The target was a Bacillaceae protein containing a replicative helicase inhibitor G39P N-terminal domain, and its sequence may cover only one domain: MNKKEIYTLMVLIEAYYEKFQFDQYKLDSWHVVLRKYSFERAHENLLEFVAHSPNPPKISDLFNNSSGGRYIPRIYEIDMTAGED

The starting binder was an antibody Fv: VH: DVQLQESGPSLVKPSQTLSLTCSVTGDSITSDDWSWIRKFPGNRLEYMGYVTSDGDTYYNPSLKSRISITRDTSKNQYYLDLNSVTTEDTATYYCANANGAYWGQGTLVTVSA VL: DIVLTQSPATLSVTPGNSVSLSCRASQSIGLLLHWYQQKSHESPRLLIKAAKLRLSGIPSRFSGSGSGTDFTLSINSVETEDFGMYFCQQYNYTNDTFGGGTKLEIK

Folding the sequences together gives this model.
């Protein structure tokens, strides 16, 4: 992911979780880790995560579906409203 | 403070290449992603593309055959080249960082015979 | 491409009154919408990110709402400094597009 893509991801997290905040330093720190990962995959992981967690994700929560850098299709769809409580 | 300044010709003839420079001060261009946006007569905005902190480029598909965005890290500048312009490319051109926090003042480029 | 349709094209308002500006997307974009203000002879200024998140330094009279395809920018008690153009932008990670704008002008 480039910095524009990480910004998009962080703004989404901020919109889902009032306690999540970020600045340029945090964005740059995530960029170091996420530089080679797909935005599309991280975004899908975020949407799955928000369905199940009342707390903002850690950076590692956005990698769980990665398998050697190739996309692995999900075997079922999740209820995206389940984590809003 | 991060500041951006567009520079280049205000008049370009049809079929020529439109070339603009964005000079960045207050931060290194290797620390962010940087974009070009244009505003047509009648207030329509178009996102043209961006160059990443790593030097990769992403272009609006409608412009992909004509657009090039490059940078010179030693001058802390990045550039727009738009080939084969027509009168429809007449617009105010802005440079901005990719998240829209910092914008240049804009430069009007007229394409006319 | 995702088309953003802003309405109305022009809004005439007396200072002190409240207004709502509409942006409609041709397909769902979730919350991935920005609102910009552009005053005469100035560059665009980001007001609202992710449909509802007001940037630091933006007056509280500005608020955003909506998700999916229908979005609203509200200005409670318009001030004389608020006149100008307002644009929505979708940034759904592939191709950023802008709405056609709404001109806010004095009545």
């Amino acid at each position: 992911m480039n910095k524009k893509e990480i910004y998009t991801l962080m703004v989404l997290i901020e919109a889902y979780y009032e306690k999540f905040q970020f600045d340029q330093y945090k964005l740059d720190s995530w960029h170091v880790v996420l530089r080679k990962y797909s935005f599309e995959r991280a975004h899908e992981n975020l949407l799955e995560f928000v369905a199940h967690s009342p707390n903002p994700p850690k950076i590692s929560d956005l990698f769980n579906n990665s398998s050697g850098g190739r996309y692995i299709p999900r075997i079922y769809e999740i209820d995206m409203t389940a984590g809003e409580d | 403070d991060v500041q951006l300044q567009e520079s280049g010709p205000s008049l370009v003839k049809p079929s020529q290449t439109l070339s603009l420079t964005c000079s960045v001060t207050g931060d290194s261009i290797t620390s962010d992603d940087w974009s070009w946006i244009r505003k047509f007569p009648g207030n329509r905005l178009e996102y043209m593309g961006y160059v990443t902190s790593d030097g990769d480029t992403y272009y609006n598909p409608s412009l992909k055959s004509r657009i090039s965005i490059t940078r010179d890290t030693s001058k802390n500048q990045y550039y727009l080249d738009l080939n084969s312009v027509t009168t429809e490319d007449t617009a105010t051109y802005y440079c901005a960082n990719a998240n829209g926090a910092y914008w240049g003042q804009g430069t009007l480029v007229t394409v006319s015979a | 491409d995702i088309v953003l349709t802003q309405s109305p094209a022009t809004l005439s308002v007396t200072p002190g009154n409240s207004v709502s500006l509409s942006c409609r997307a041709s397909q769902s974009i979730g919350l991935l919408l920005h609102w910009y203000q552009q005053k005469s002879h100035e560059s665009p200024r980001l007001l609202i990110k992710a449909a509802k998140l007001r940037l630091s330094g933006i007056p509280s009279r500005f608020s955003g709402s909506g998700s999916g395809t229908d979005f609203t920018l509200s200005i409670n008690s318009v001030e004389t400094e608020d006149f100008g153009m307002y644009f929505c932008q979708q940034y759904n990670y592939t191709n950023d597009t802008f709405g056609g704008g709404t001109k806010l002008e004095i009545k």

Numbering runs sequentially along each chain, without an antibody numbering scheme. Every structure and outcome here was predicted, and none was measured.

The site was mostly helical. The heavy chain gathered around target N2, K3, K4 and Y7, while the light chain covered a largely nonpolar stretch formed by target T8, V11, L12, A15 and Y16, and reached target F39. Salt bridges joined heavy-chain D54 to target R35, light-chain D96 to target K4, and light-chain K49 to target E14.

## Trial 1: CDR-H3, L1 and L3

Heavy-chain N99→S with light-chain L32→A/N92→L ranked far lower than the start, which remained the working design. Light-chain L32 had rested against target T8 and L12, whereas the short alanine only grazed L12. Light-chain L92 reached target F39 and H43, but its neighbor Y93 lost F39. In the heavy chain, S99 kept the contact with target Y7, and D33 added packing against target K4. The lost packing may have outweighed the gains, though no single mutation could be blamed.

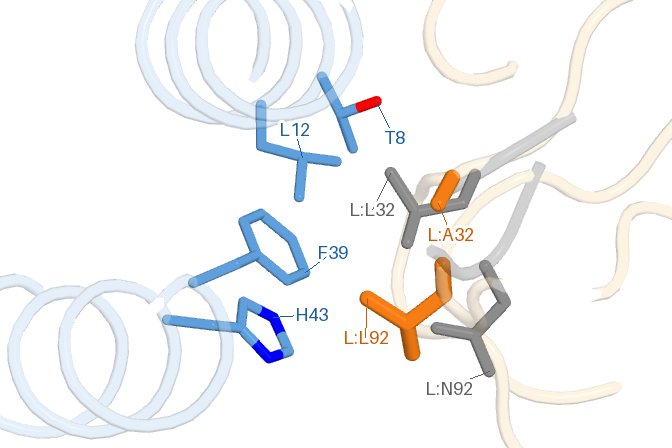
Light-chain L32→A/N92→L with target T8, L12, F39 and H43, showing old side chains in gray, new ones in orange and the target in blue. Only one of the repeated predictions is pictured each time, with dashes for its possible hydrogen bonds; only those that persist from model to model count as bonds in the text.

## Trial 2: CDR-H1, H2 and L1

Heavy-chain S31→V/S53→D with light-chain L32→S was predicted to be severely damaging. Both heavy-chain serines had engaged target K3, S31 by a backbone hydrogen bond and S53 by packing. The variant could not be placed reliably, so its contacts were unknown. Putting a small polar serine beside target L12 was one plausible cost.

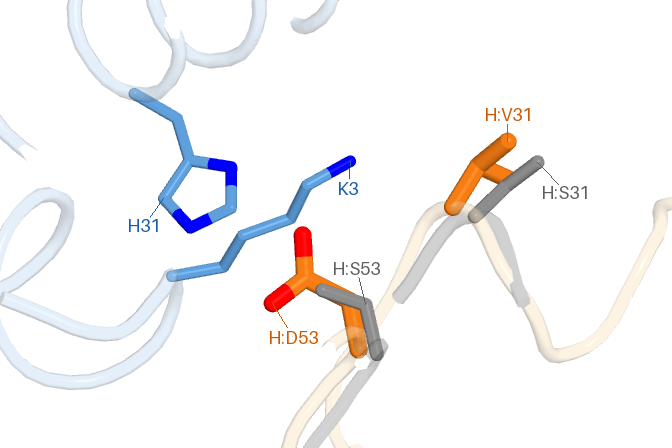
Heavy-chain S31→V/S53→D, overlaid on the earlier design's pose, with target K3 and H31.

## Trial 3: CDR-H1, H2, L2 and L3

Heavy-chain S31→Y/Y50→E with light-chain K52→F/Y93→W was far inferior by the score. The original heavy-chain residues had contacted target N2, K3 and K4, and the light-chain pair had touched target A15 and F39. Without a trustworthy pose, the loss of the heavy-chain Y50 ring could not be separated from the added bulk elsewhere.

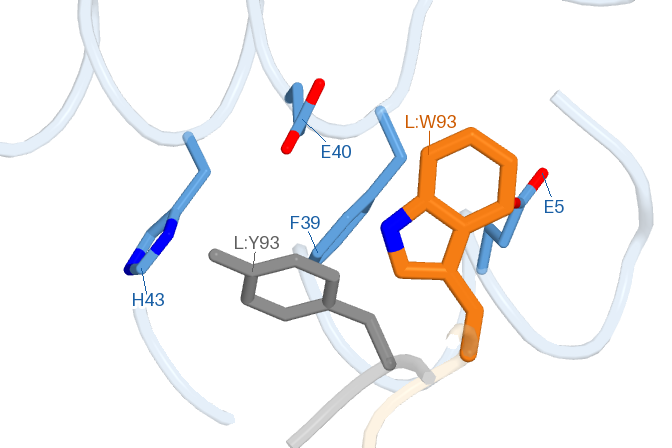
Light-chain Y93→W with target E5, F39, E40 and H43.

## Trial 4: Heavy-chain position 33

Heavy-chain D33→Y was predicted to weaken binding greatly. The aspartate had hydrogen-bonded to the backbone of target K3 and K4, and no dependable pose emerged without it. A carboxylate suits the exposed backbone NH groups at the start of a helix, a role that a bulky, neutral tyrosine probably could not fill.

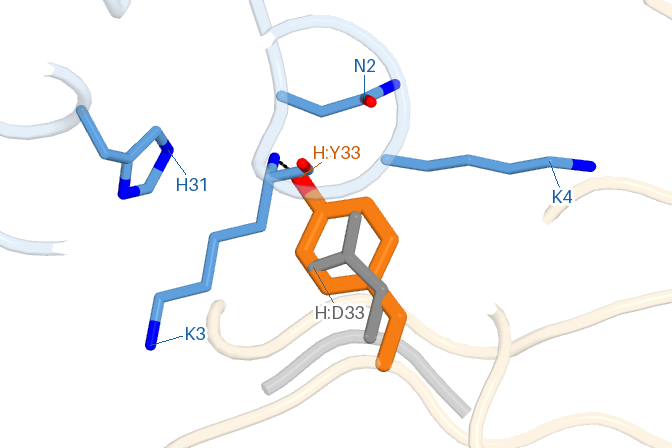
Heavy-chain D33→Y with target N2, K3, K4 and H31.

## Trial 5: Light-chain position 30

Light-chain G30→H was predicted to be tolerated, ranking about level with the working design, and was not kept. Glycine had made no consistent contact, while histidine lay against target H43. An added contact was therefore not enough to improve the design.

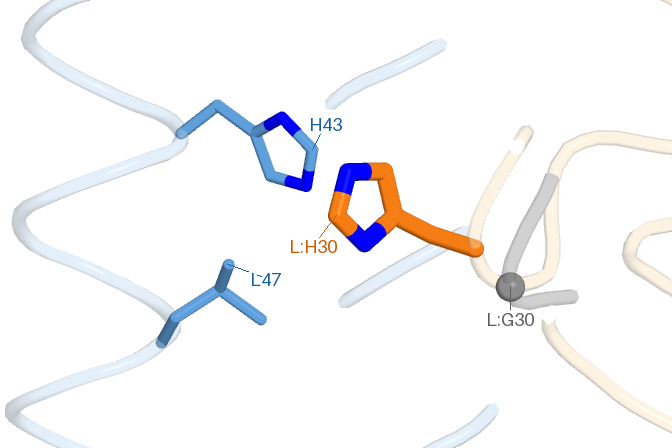
Light-chain G30→H with target H43 and L47.

## Trial 6: CDR-H1 and H2

With heavy-chain D32→N/T52→V/D54→H/Y58→K, the design ranked much lower. On that chain, V52 preserved the packing against target N2, and positions 32 and 58 stayed marginal. The clearest change was at position 54, where histidine gave up the salt bridge to target R35 and merely brushed target H31. Removing negative charge while adding a lysine probably suited this basic patch poorly.

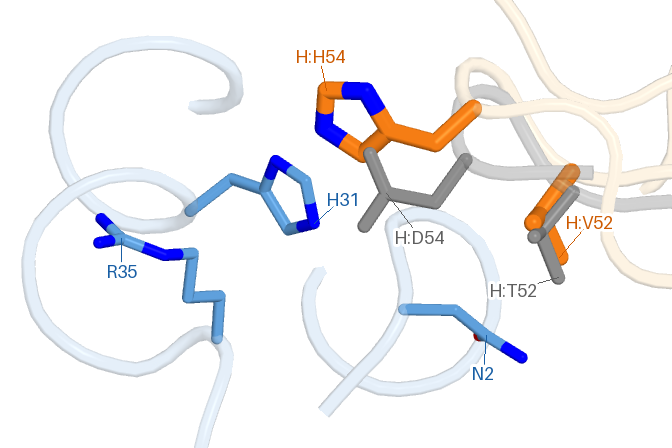
Heavy-chain T52→V/D54→H with target N2, H31 and R35.

## Trial 7: CDR-H1, H2, L1 and L3

Heavy-chain D33→G/Y50→S with light-chain L31→V/Y91→H was greatly inferior by the score. The model found no convincing placement. The light-chain residues had touched target Y16 and T8, but the likelier cost was removing the heavy-chain side chains that hydrogen-bonded to target N2, K3 and K4.

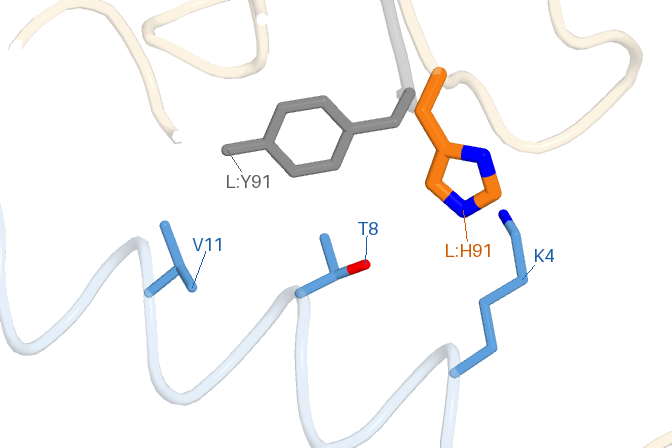
Light-chain Y91→H, overlaid on the earlier design's pose, with target K4, T8 and V11.

## Trial 8: Aspartate at heavy-chain position 50

Heavy-chain Y50→D was predicted to be highly damaging. Tyrosine had hydrogen-bonded to target N2 and packed against N2 and K4, and the pose became uncertain without it. An acid might seem a good partner for that lysine, but aspartate probably lacked the ring's reach and surface.

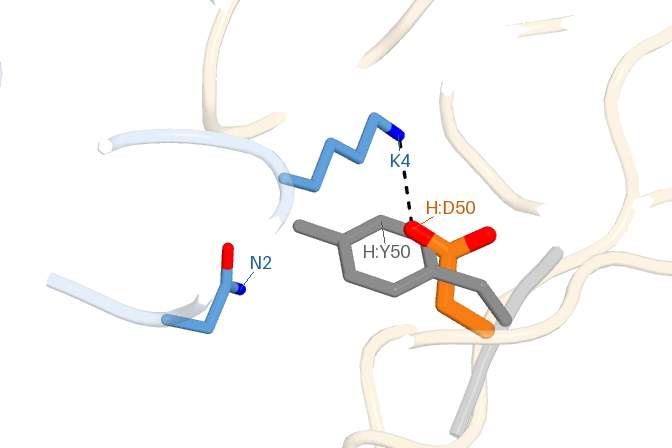
Heavy-chain Y50→D with target N2 and K4.

## Trial 9: Phenylalanine at heavy-chain position 50

Heavy-chain Y50→F ranked far below the working design. The ring still lay against target K4, but both the hydrogen bond and the packing with target N2 disappeared. Because phenylalanine lacks only the hydroxyl, this comparison suggested that the bond to N2 mattered greatly and that a ring alone was insufficient.

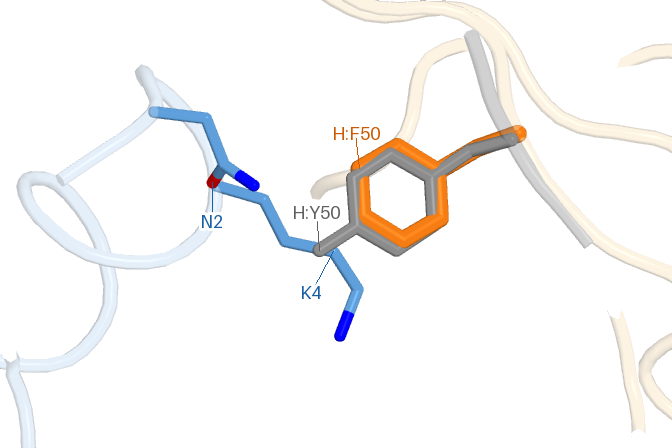
Heavy-chain Y50→F with target N2 and K4.

## Trial 10: CDR-H3, L1 and L3

Heavy-chain N99→S with light-chain G30→H/Y91→P/Y93→N was superior by the score and became the working design. The pose shifted. In the light chain, H30 met target L47, P91 retained the contact with target T8, and position 93 traded packing against target F39 for a backbone hydrogen bond with target K4. Heavy-chain S99 stayed on target Y7, and heavy-chain D33 gained packing against K4.

Replacing two bulky tyrosines, one with a rigid proline, may have let CDR-L3 settle better. The credit belonged to the group, however, since G30→H alone had made little difference and the others were never isolated.

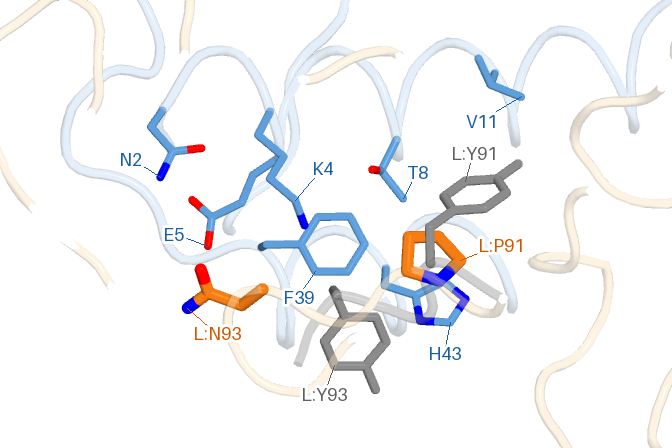
Light-chain Y91→P/Y93→N with target residues including K4, T8 and F39.

## Trial 11: CDR-H2, H3 and L1

Heavy-chain T52→N/S53→I/A98→Y with light-chain L32→F was predicted to weaken binding sharply. The heavy-chain positions had fitted against target N2, K3 and K4, respectively, and the leucine against target T8 and L12. Every replacement was larger, so crowding was plausible, but there was no reliable pose to confirm it.

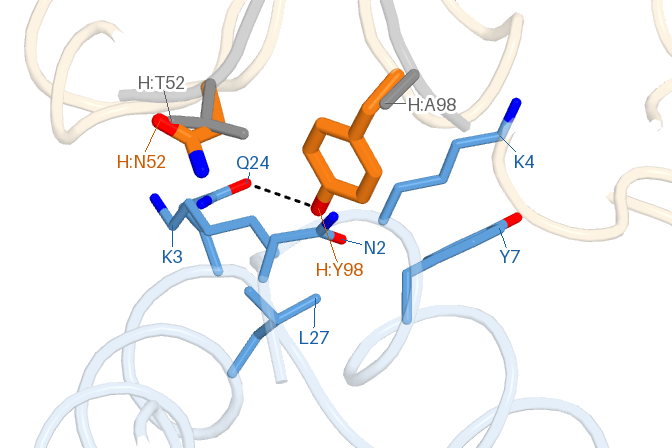
Heavy-chain T52→N/A98→Y with target N2, K3, K4, Y7, Q24 and L27.

## Trial 12: Light-chain position 55

Light-chain L55→E ranked higher and was carried forward. Neither side chain made consistent contact with the target, yet the pose moved. Light-chain L32 left target T8 and gained target F39 and H43, while light-chain K49 lost its salt bridge to target E14. The benefit was presumably indirect, and these contacts did not clearly explain it.

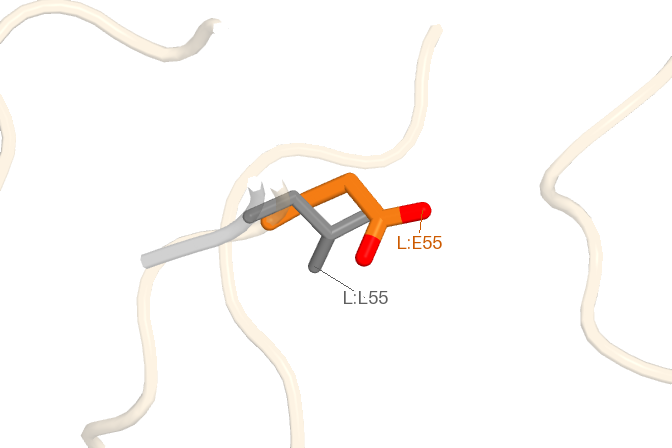
Light-chain L55→E, with no target residue near enough to draw.

## Trial 13: CDR-H1, H2 and H3

By the score, heavy-chain T30→I/D54→K/S99→G was far inferior. Isoleucine, like threonine, only skimmed target K3, and glycine lost most of the contact with target Y7. Lysine abolished the salt bridge to target R35 and found no other partner. Together with trial 6, this pointed to a need for an acid at heavy-chain position 54, although neither trial isolated it.

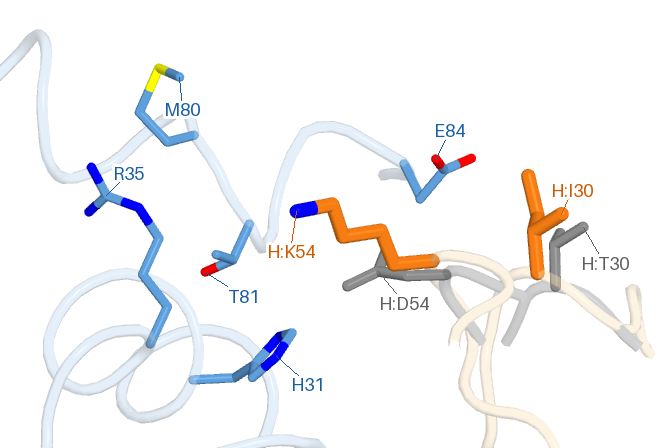
Heavy-chain T30→I/D54→K with target H31, R35, M80, T81 and E84.

## Trial 14: CDR-H3, L1, L2 and L3

Heavy-chain A98→Y with light-chain L31→R/A50→T/N92→E ranked much lower. Heavy-chain A98 had sat against target K4, which light-chain N92 only grazed, while light-chain L31 and A50 had covered target Y16 and V11. The new arrangement was unresolved. A98→Y had also appeared in trial 11, hinting at limited room beside K4, but added polarity on the nonpolar face could equally have hurt.

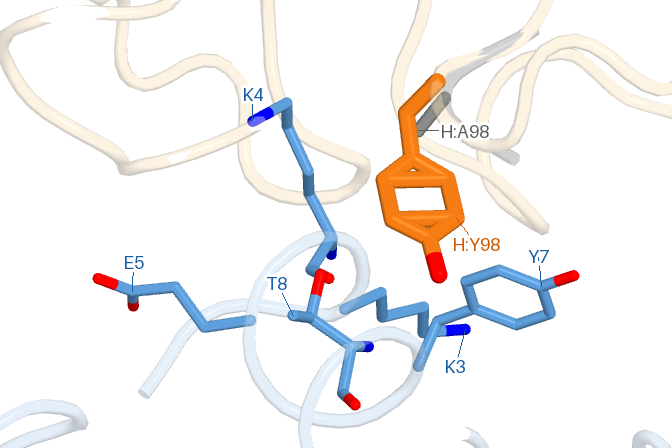
Heavy-chain A98→Y, overlaid on the earlier design's pose, with target K3, K4, E5, Y7 and T8.

## Trial 15: CDR-H3, L1 and L3

Heavy-chain A101→V with light-chain L32→A/N92→L was predicted to be advantageous, and all three entered the working design. Valine reached target Y7, where alanine had made no steady contact. Light-chain A32 kept target L12, while light-chain L92 took over target F39 and H43. Light-chain L31, A50 and P91 picked up target A15, L12 and T8, respectively. Packing was lost between heavy-chain D33 and target K4, and between light-chain N93 and target E5.

The same light-chain pair had been part of a far inferior variant in trial 1. Here the pose had shifted and light-chain Y93 was gone, perhaps leaving F39 free for the new leucine. The valine may also have supplied the gain.

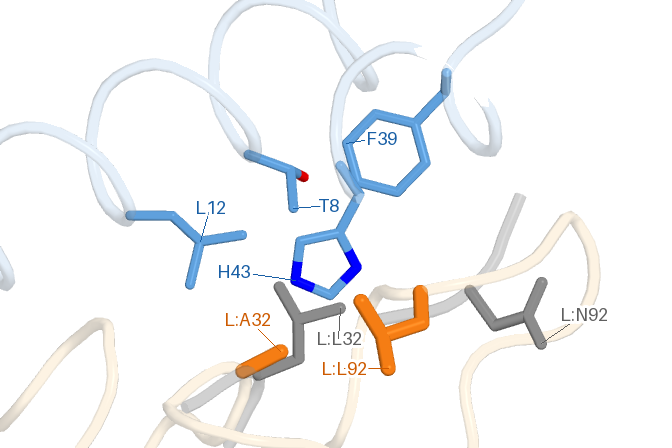
Light-chain L32→A/N92→L with target T8, L12, F39 and H43.

## Trial 16: Light-chain position 96

For light-chain D96→Y, the prediction was much weaker binding. Aspartate had formed the salt bridge with target K4, and the variant had no credible pose. Lost charge pairing, added bulk or both could have been responsible.

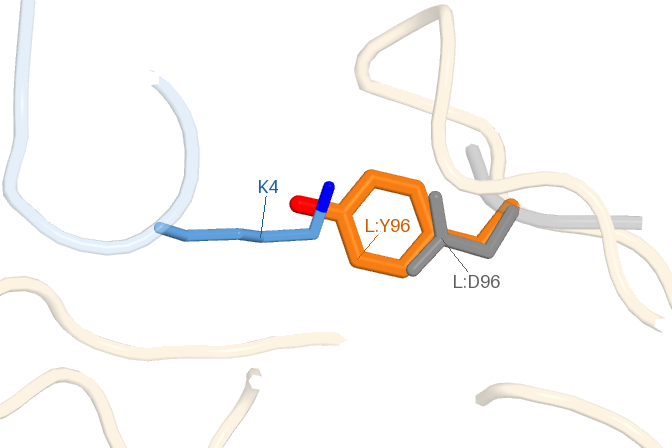
Light-chain D96→Y, overlaid on the earlier design's pose, with target K4.

## The resulting design and the target's preferences

The best design combined the mutations of trials 10, 12 and 15: heavy-chain N99→S/A101→V and light-chain G30→H/L32→A/L55→E/Y91→P/N92→L/Y93→N. It ranked far higher than the start, and its interface was predicted with confidence.

Its sequence was: VH: DVQLQESGPSLVKPSQTLSLTCSVTGDSITSDDWSWIRKFPGNRLEYMGYVTSDGDTYYNPSLKSRISITRDTSKNQYYLDLNSVTTEDTATYYCANASGVYWGQGTLVTVSA VL: DIVLTQSPATLSVTPGNSVSLSCRASQSIHLALHWYQQKSHESPRLLIKAAKLRESGIPSRFSGSGSGTDFTLSINSVETEDFGMYFCQQPLNTNDTFGGGTKLEIK

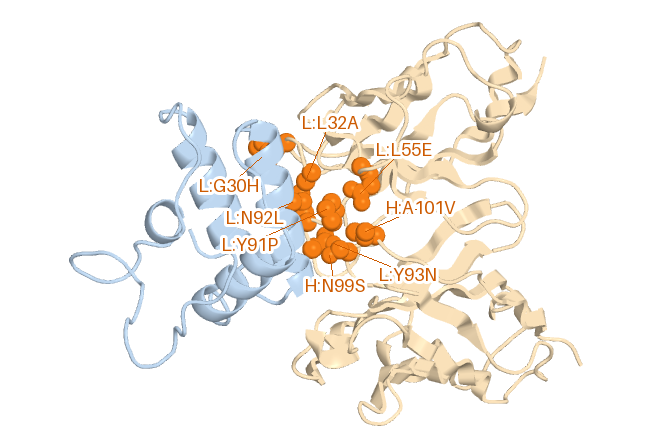
The whole final complex, with the target pale blue, the binder pale orange and side chains that differ from the start as orange spheres.

The predictions favored precise polar partners around target N2, K3 and K4: an aspartate at heavy-chain 33 for the backbone, a tyrosine with its hydroxyl at heavy-chain 50, and an aspartate at light-chain 96 for the charge of K4. Single mutations supported each of these. Combined mutations suggested, less firmly, an acid at heavy-chain 54 for target R35 and a small residue at heavy-chain 98.

Elsewhere, the predictions favored modestly sized nonpolar side chains in combination: heavy-chain V101 on target Y7, light-chain P91, A50, A32 and L31 along the helix from target T8 to Y16, and light-chain L92 on target F39 and H43. The salt bridge to target E14 appeared dispensable. The changes to avoid, by these predictions, were replacing the aspartates that face target K3, K4 and R35, removing the hydroxyl that meets target N2, and crowding target K4 with new aromatic rings.